Q: The target is a HEAT repeat domain-containing protein from Cyanophyceae: MGCIITLGNLRNPKAAIPLAECALTYSIDVWQAMEIIRSLRKLPDSPEKETAFKMLLEHPSSVIRQEAATSLMK

The starting binder is an antibody Fv: VH: QVQLQQSGAEVMKPGASVKISCKGTGYTFTDSVMEWVKQRPGHGLERIGEINPRYGAKNYNEKFRGKATFTADKSSKTAYMQLSSLTSEDSAVYYCARIVVETLSALYWGQGTSVTVSS VL: DVLMTQTPLSLPVSLGDQASISCRSSQSLVLSNGESSLEWYLQKPGQSPKLLIYKVSNRASGVPDRFSGSGSGTDFTLKISRVEAEDLGVYYCFQNAHEPPTFGGGTKLEIK

How does it sit?

A: All structures and binding effects here are computed predictions, not measurements. Numbering runs sequentially along the heavy chain (HC), light chain (LC) and target. The heavy chain covers target L24, E58 and P60, and HC E50 forms a salt bridge with target R65. The light chain hydrogen-bonds to target S61, Q66 and E67.

Q: What do LC N33D and LC N96S do?

A: Predicted affinity increases, making this mutant the running best. In CDR-L3, LC N96 only brushed the target, whereas the shorter serine hydrogen-bonds to target Q66. LC residue 33 rests against target T70 either way. The new bond plausibly helps, though neither change is tested alone.

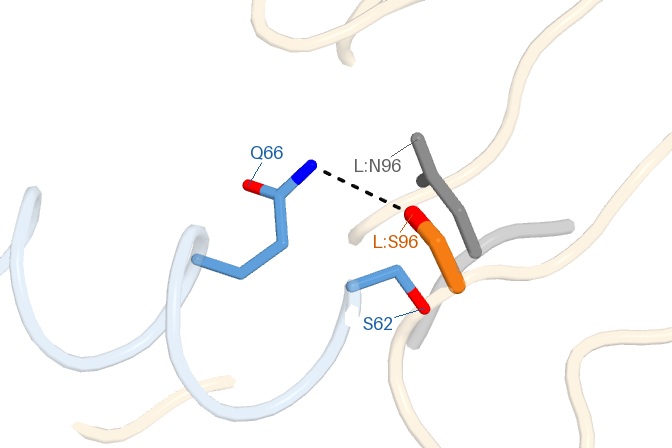
LC N96S beside target S62 and Q66, with the old side chain gray, the new one orange and target residues blue. Here and below, any dashes link polar atoms that lie close in one sampled model; some don't hold up in repeat predictions, and the text doesn't count them.

Q: What about HC V101N, LC S37Y and LC H98W?

A: This is a poorer predicted binder, so the running best stands. HC V101 lay against target L57 and E58, which the polar asparagine hardly reaches. LC Y37 still touches target Q66 but lacks serine's hydrogen bond. Either loss could matter, while LC residue 98 remains peripheral.

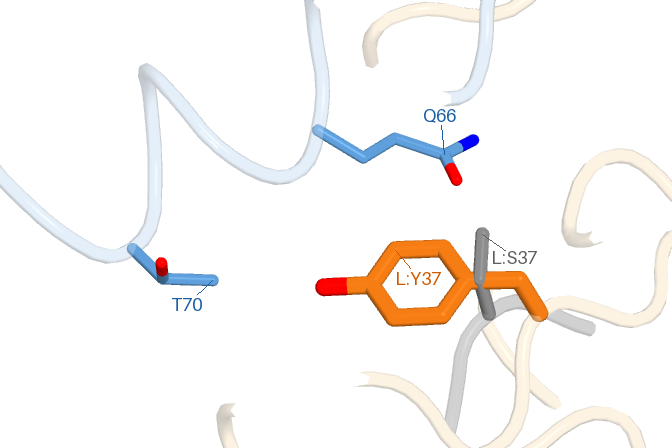
LC S37Y beside target Q66 and T70.

Q: And HC Y55N with LC E99L?

A: Predicted affinity falls sharply, and both are dropped. The model cannot place this mutant reliably, so its contacts are unknown. It may miss the tyrosine ring against target L24, the glutamate's hydrogen bond to target S61, or both.

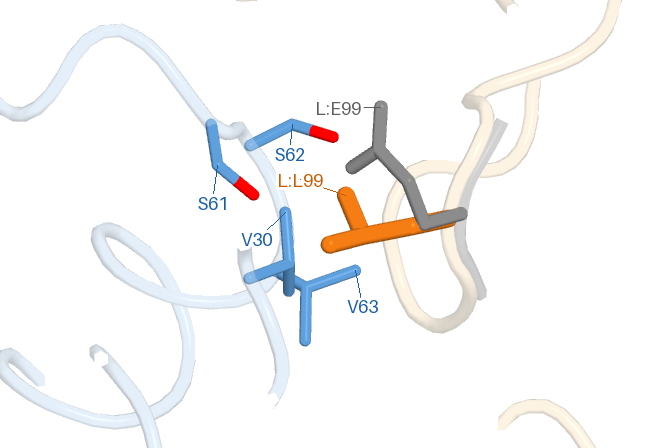
LC E99L laid onto the earlier pose, near target V30, S61, S62 and V63.

Q: How do HC I51V and LC S32M fare?

A: Predicted affinity is about unchanged, and neither is kept. HC residue 51 grazes target P60 in both forms. Methionine gives up the LC S32 hydrogen bond to target E67, suggesting that this bond is dispensable here.

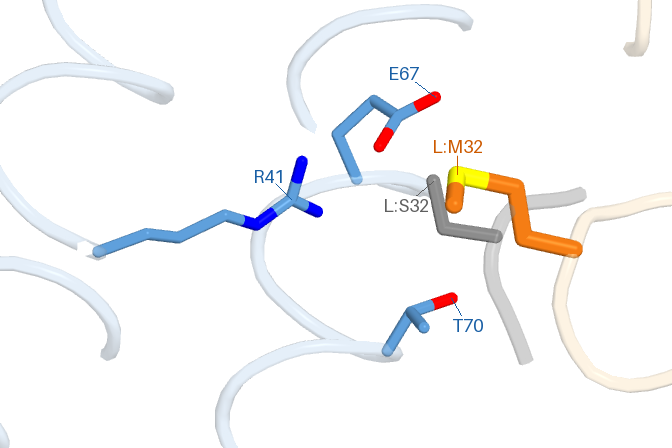
LC S32M near target R41, E67 and T70.

Q: What comes of HC Y55W, HC I99P and LC S37Y?

A: By the model, this mutant is much less likely to bind, and it is set aside. Tryptophan keeps target L24 and adds target M55, but proline largely loses isoleucine's contact with target R65, and LC Y37 again forfeits the bond to target Q66. Proline's rigid backbone might also distort CDR-H3.

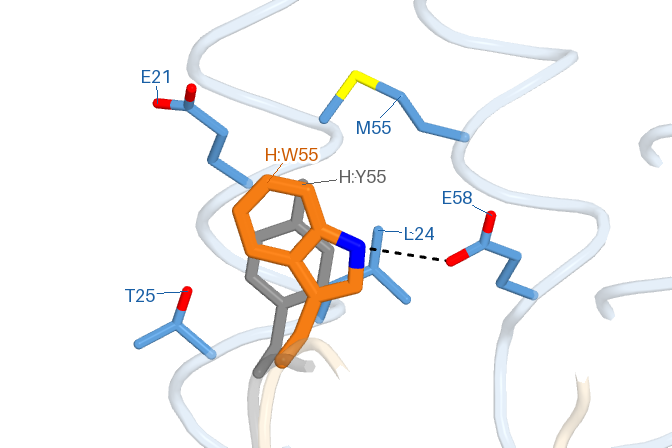
HC Y55W among target E21, L24, T25, M55 and E58.

Q: Suppose the changes are HC K58R, HC L104Y and LC S32K?

A: Predicted affinity decreases greatly, so none carries forward. HC L104 fitted against target L57, R65 and Q66, and the bulkier tyrosine loses that fit. LC K32 forms a salt bridge with target E67 but sits near the likewise positive target R41, which may offset it. HC residue 58 makes little contact either way.

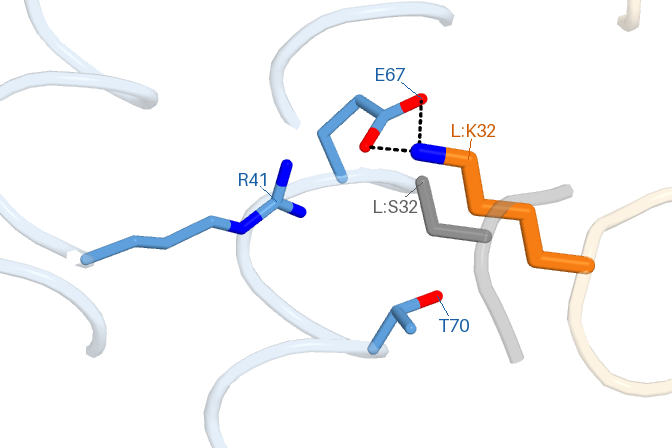
LC S32K near target R41, E67 and T70.

Q: What about HC S32G with HC Y55W?

A: Predicted affinity rises, giving a new running best. HC S32 had no stable contact, whereas glycine's backbone hydrogen-bonds to target E58, perhaps because glycine lets CDR-H1 adjust. Tryptophan extends the contact with target L24 to target E21, and HC R54 regains a salt bridge to target E58 that the first mutant lost. The credit cannot be divided, but tryptophan's earlier poor showing probably reflects its companions.

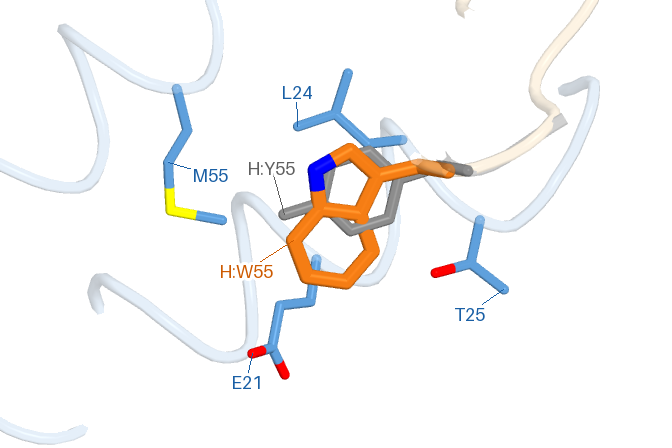
HC Y55W beside target E21, L24, T25 and M55.

Q: And HC I51M, HC A57Y and LC S96Q?

A: The mutant is a poorer predicted binder and is discarded. At HC 57, tyrosine trades packing against target L24 for target S27 and H59. LC Q96 bonds to target Q66 through its backbone instead of its side chain, while HC M51 stays marginal. Nearby, HC R54 and HC K58 lose bonds to target E58 and S27, so extra bulk may unsettle CDR-H2.

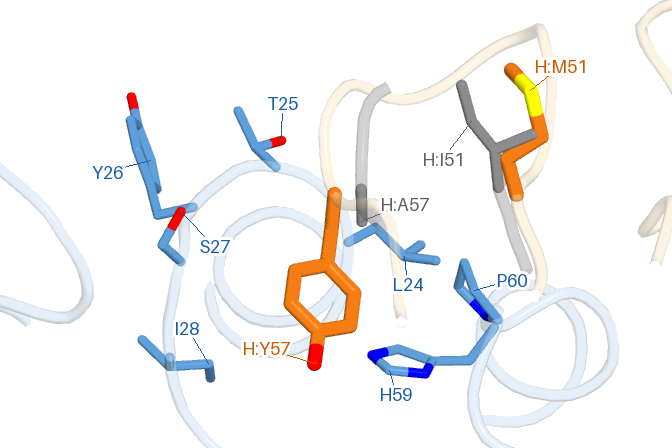
HC A57Y and HC I51M, with target L24, S27, H59 and P60.

Q: What happens with HC T30H and HC W55R?

A: Predicted affinity holds roughly level, and the running best stays. HC residue 30 only skims target E58 in either form. Arginine loses tryptophan's contact with target E21 but still lies against target L24, so its long side chain may substitute for a ring.

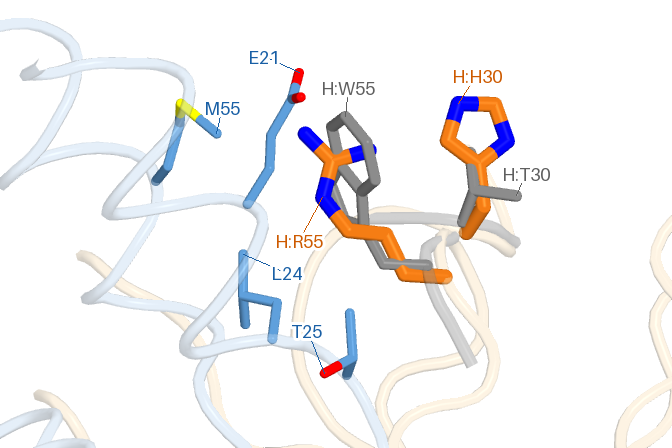
HC W55R and HC T30H, with target E21, L24, T25 and M55.

Q: How about LC S32A, LC D33N and LC E99R?

A: Predicted affinity falls steeply, and all are rejected. LC A32 loses serine's bonds to target E67, and LC N33 loosens from target T70. Arginine keeps glutamate's contact with target V30 but not its bond to target S61. The HC E50 and HC R54 salt bridges also vanish, suggesting a wider disturbance.

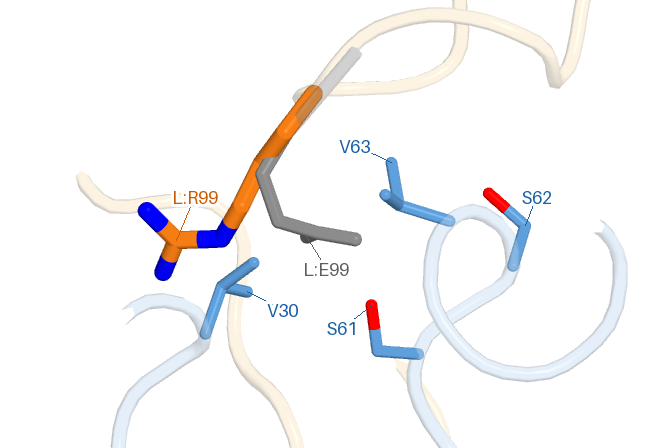
LC E99R near target V30, S61, S62 and V63.

Q: What of HC V33Y with LC S32K?

A: It is a far poorer predicted binder and is not kept. No dependable structure emerges to explain why. Tyrosine may be too large where valine met target E58, and lysine replaces a serine that bonded to target E67.

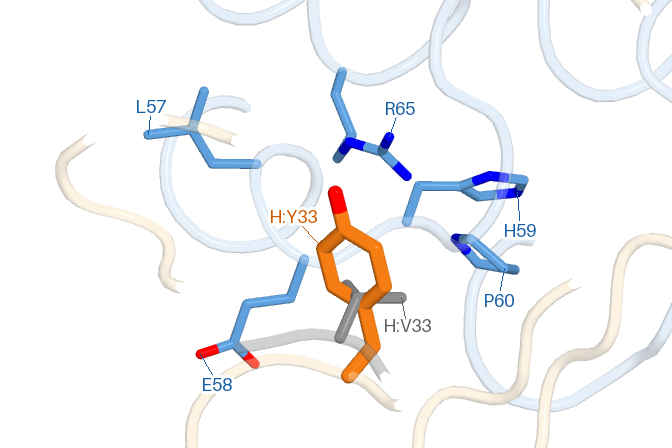
HC V33Y with target L57, E58, H59, P60 and R65.

Q: And HC V33N with LC E99L?

A: Predicted affinity decreases sharply, leaving the running best in place. Asparagine exchanges valine's packing for hydrogen bonds to the backbone of target E58 and H59. Leucine still meets target V30, but its side chain cannot bond to target S61. New hydrogen bonds need not compensate, since polar groups must shed water to make them.

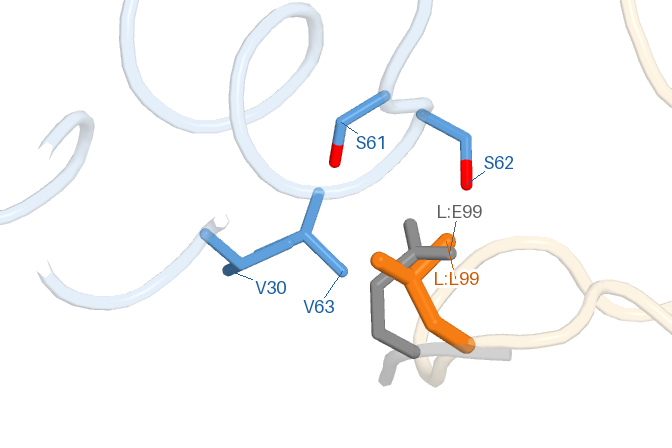
LC E99L beside target V30, S61, S62 and V63.

Q: What do HC W55Y, HC A57G and HC L107E give?

A: They give a better predicted binder, which becomes the running best. Tyrosine keeps target E21 and L24 and adds target T25. Glycine loses alanine's packing against target L24 and P60 but retains the backbone bond to L24, possibly letting the loop settle closer. HC residue 107 has no lasting target contact before or after, so contacts cannot explain any part it plays.

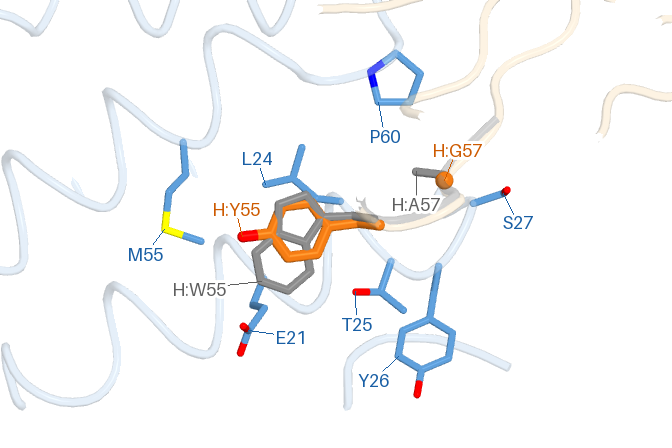
HC W55Y and HC A57G, with target E21, L24, T25 and P60.

Q: What about HC E50K, HC N52R and LC D33N?

A: The model finds this mutant far less likely to bind, and it is dropped. Its placement is uncertain, so only the old contacts offer clues. Lysine puts a positive charge where glutamate paired with target R65, and arginine replaces a compact asparagine bonded to the target E58 backbone. LC D33 had touched target T70.

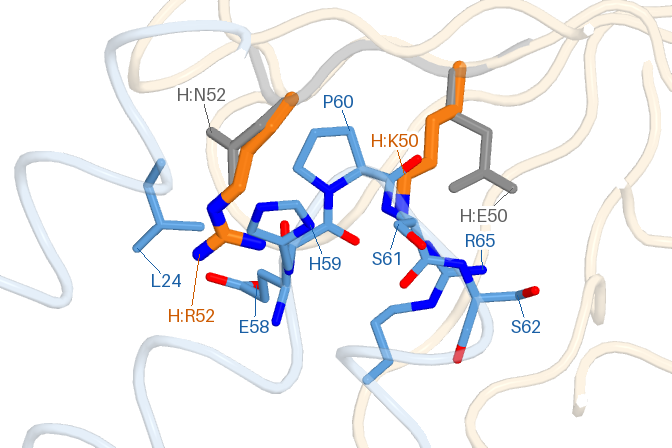
HC E50K and HC N52R laid onto the earlier pose, near target E58, P60 and R65.

Q: And HC Y55L with HC N59R?

A: Predicted affinity decreases, so neither is adopted. Leucine touches the same target residues as tyrosine. Arginine stays against target P60 and S61 but loses asparagine's hydrogen bond to the P60 backbone, a plausible cause that is not isolated.

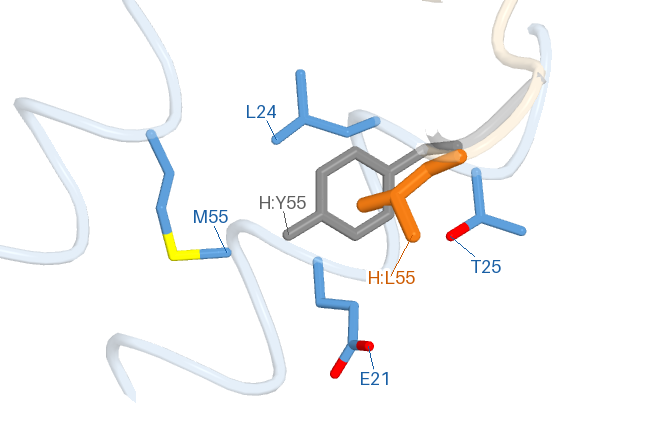
HC Y55L beside target E21, L24, T25 and M55.

Q: Which design is best overall?

A: It carries HC S32G, HC A57G, HC L107E, LC N33D and LC N96S: VH: QVQLQQSGAEVMKPGASVKISCKGTGYTFTDGVMEWVKQRPGHGLERIGEINPRYGGKNYNEKFRGKATFTADKSSKTAYMQLSSLTSEDSAVYYCARIVVETLSAEYWGQGTSVTVSS VL: DVLMTQTPLSLPVSLGDQASISCRSSQSLVLSDGESSLEWYLQKPGQSPKLLIYKVSNRASGVPDRFSGSGSGTDFTLKISRVEAEDLGVYYCFQSAHEPPTFGGGTKLEIK

Its predicted affinity is far above the starting design's, and its interface is modelled with confidence.

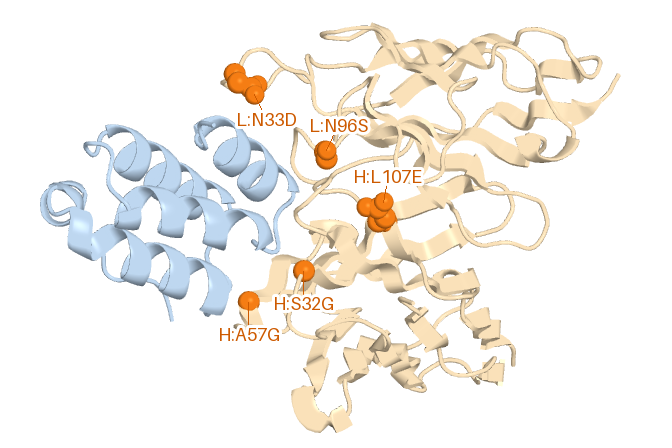
The whole final complex, with the target pale blue, the binder pale orange and side chains that differ from the start as orange spheres.

Q: What does this target want from a binder?

A: The predictions favor compact residues making well-placed hydrogen bonds: HC G32 to target E58, HC G57 to target L24, and LC S37 and LC S96 to target Q66. They retain HC N52 and HC N59 against the target backbone, and the glutamates HC E50 and LC E99 facing target R65 and S61.

For packing, they favor aliphatic side chains at HC 33, 99, 101 and 104, around target L57, E58 and R65, and a large one such as tyrosine at HC 55, over target L24. They disfavor reversing those glutamates' charges, leucine at LC 99, lysine at LC 32, and tyrosine at HC 33, HC 57, HC 104 or LC 37. Because every mutant combines changes, each preference remains an inference.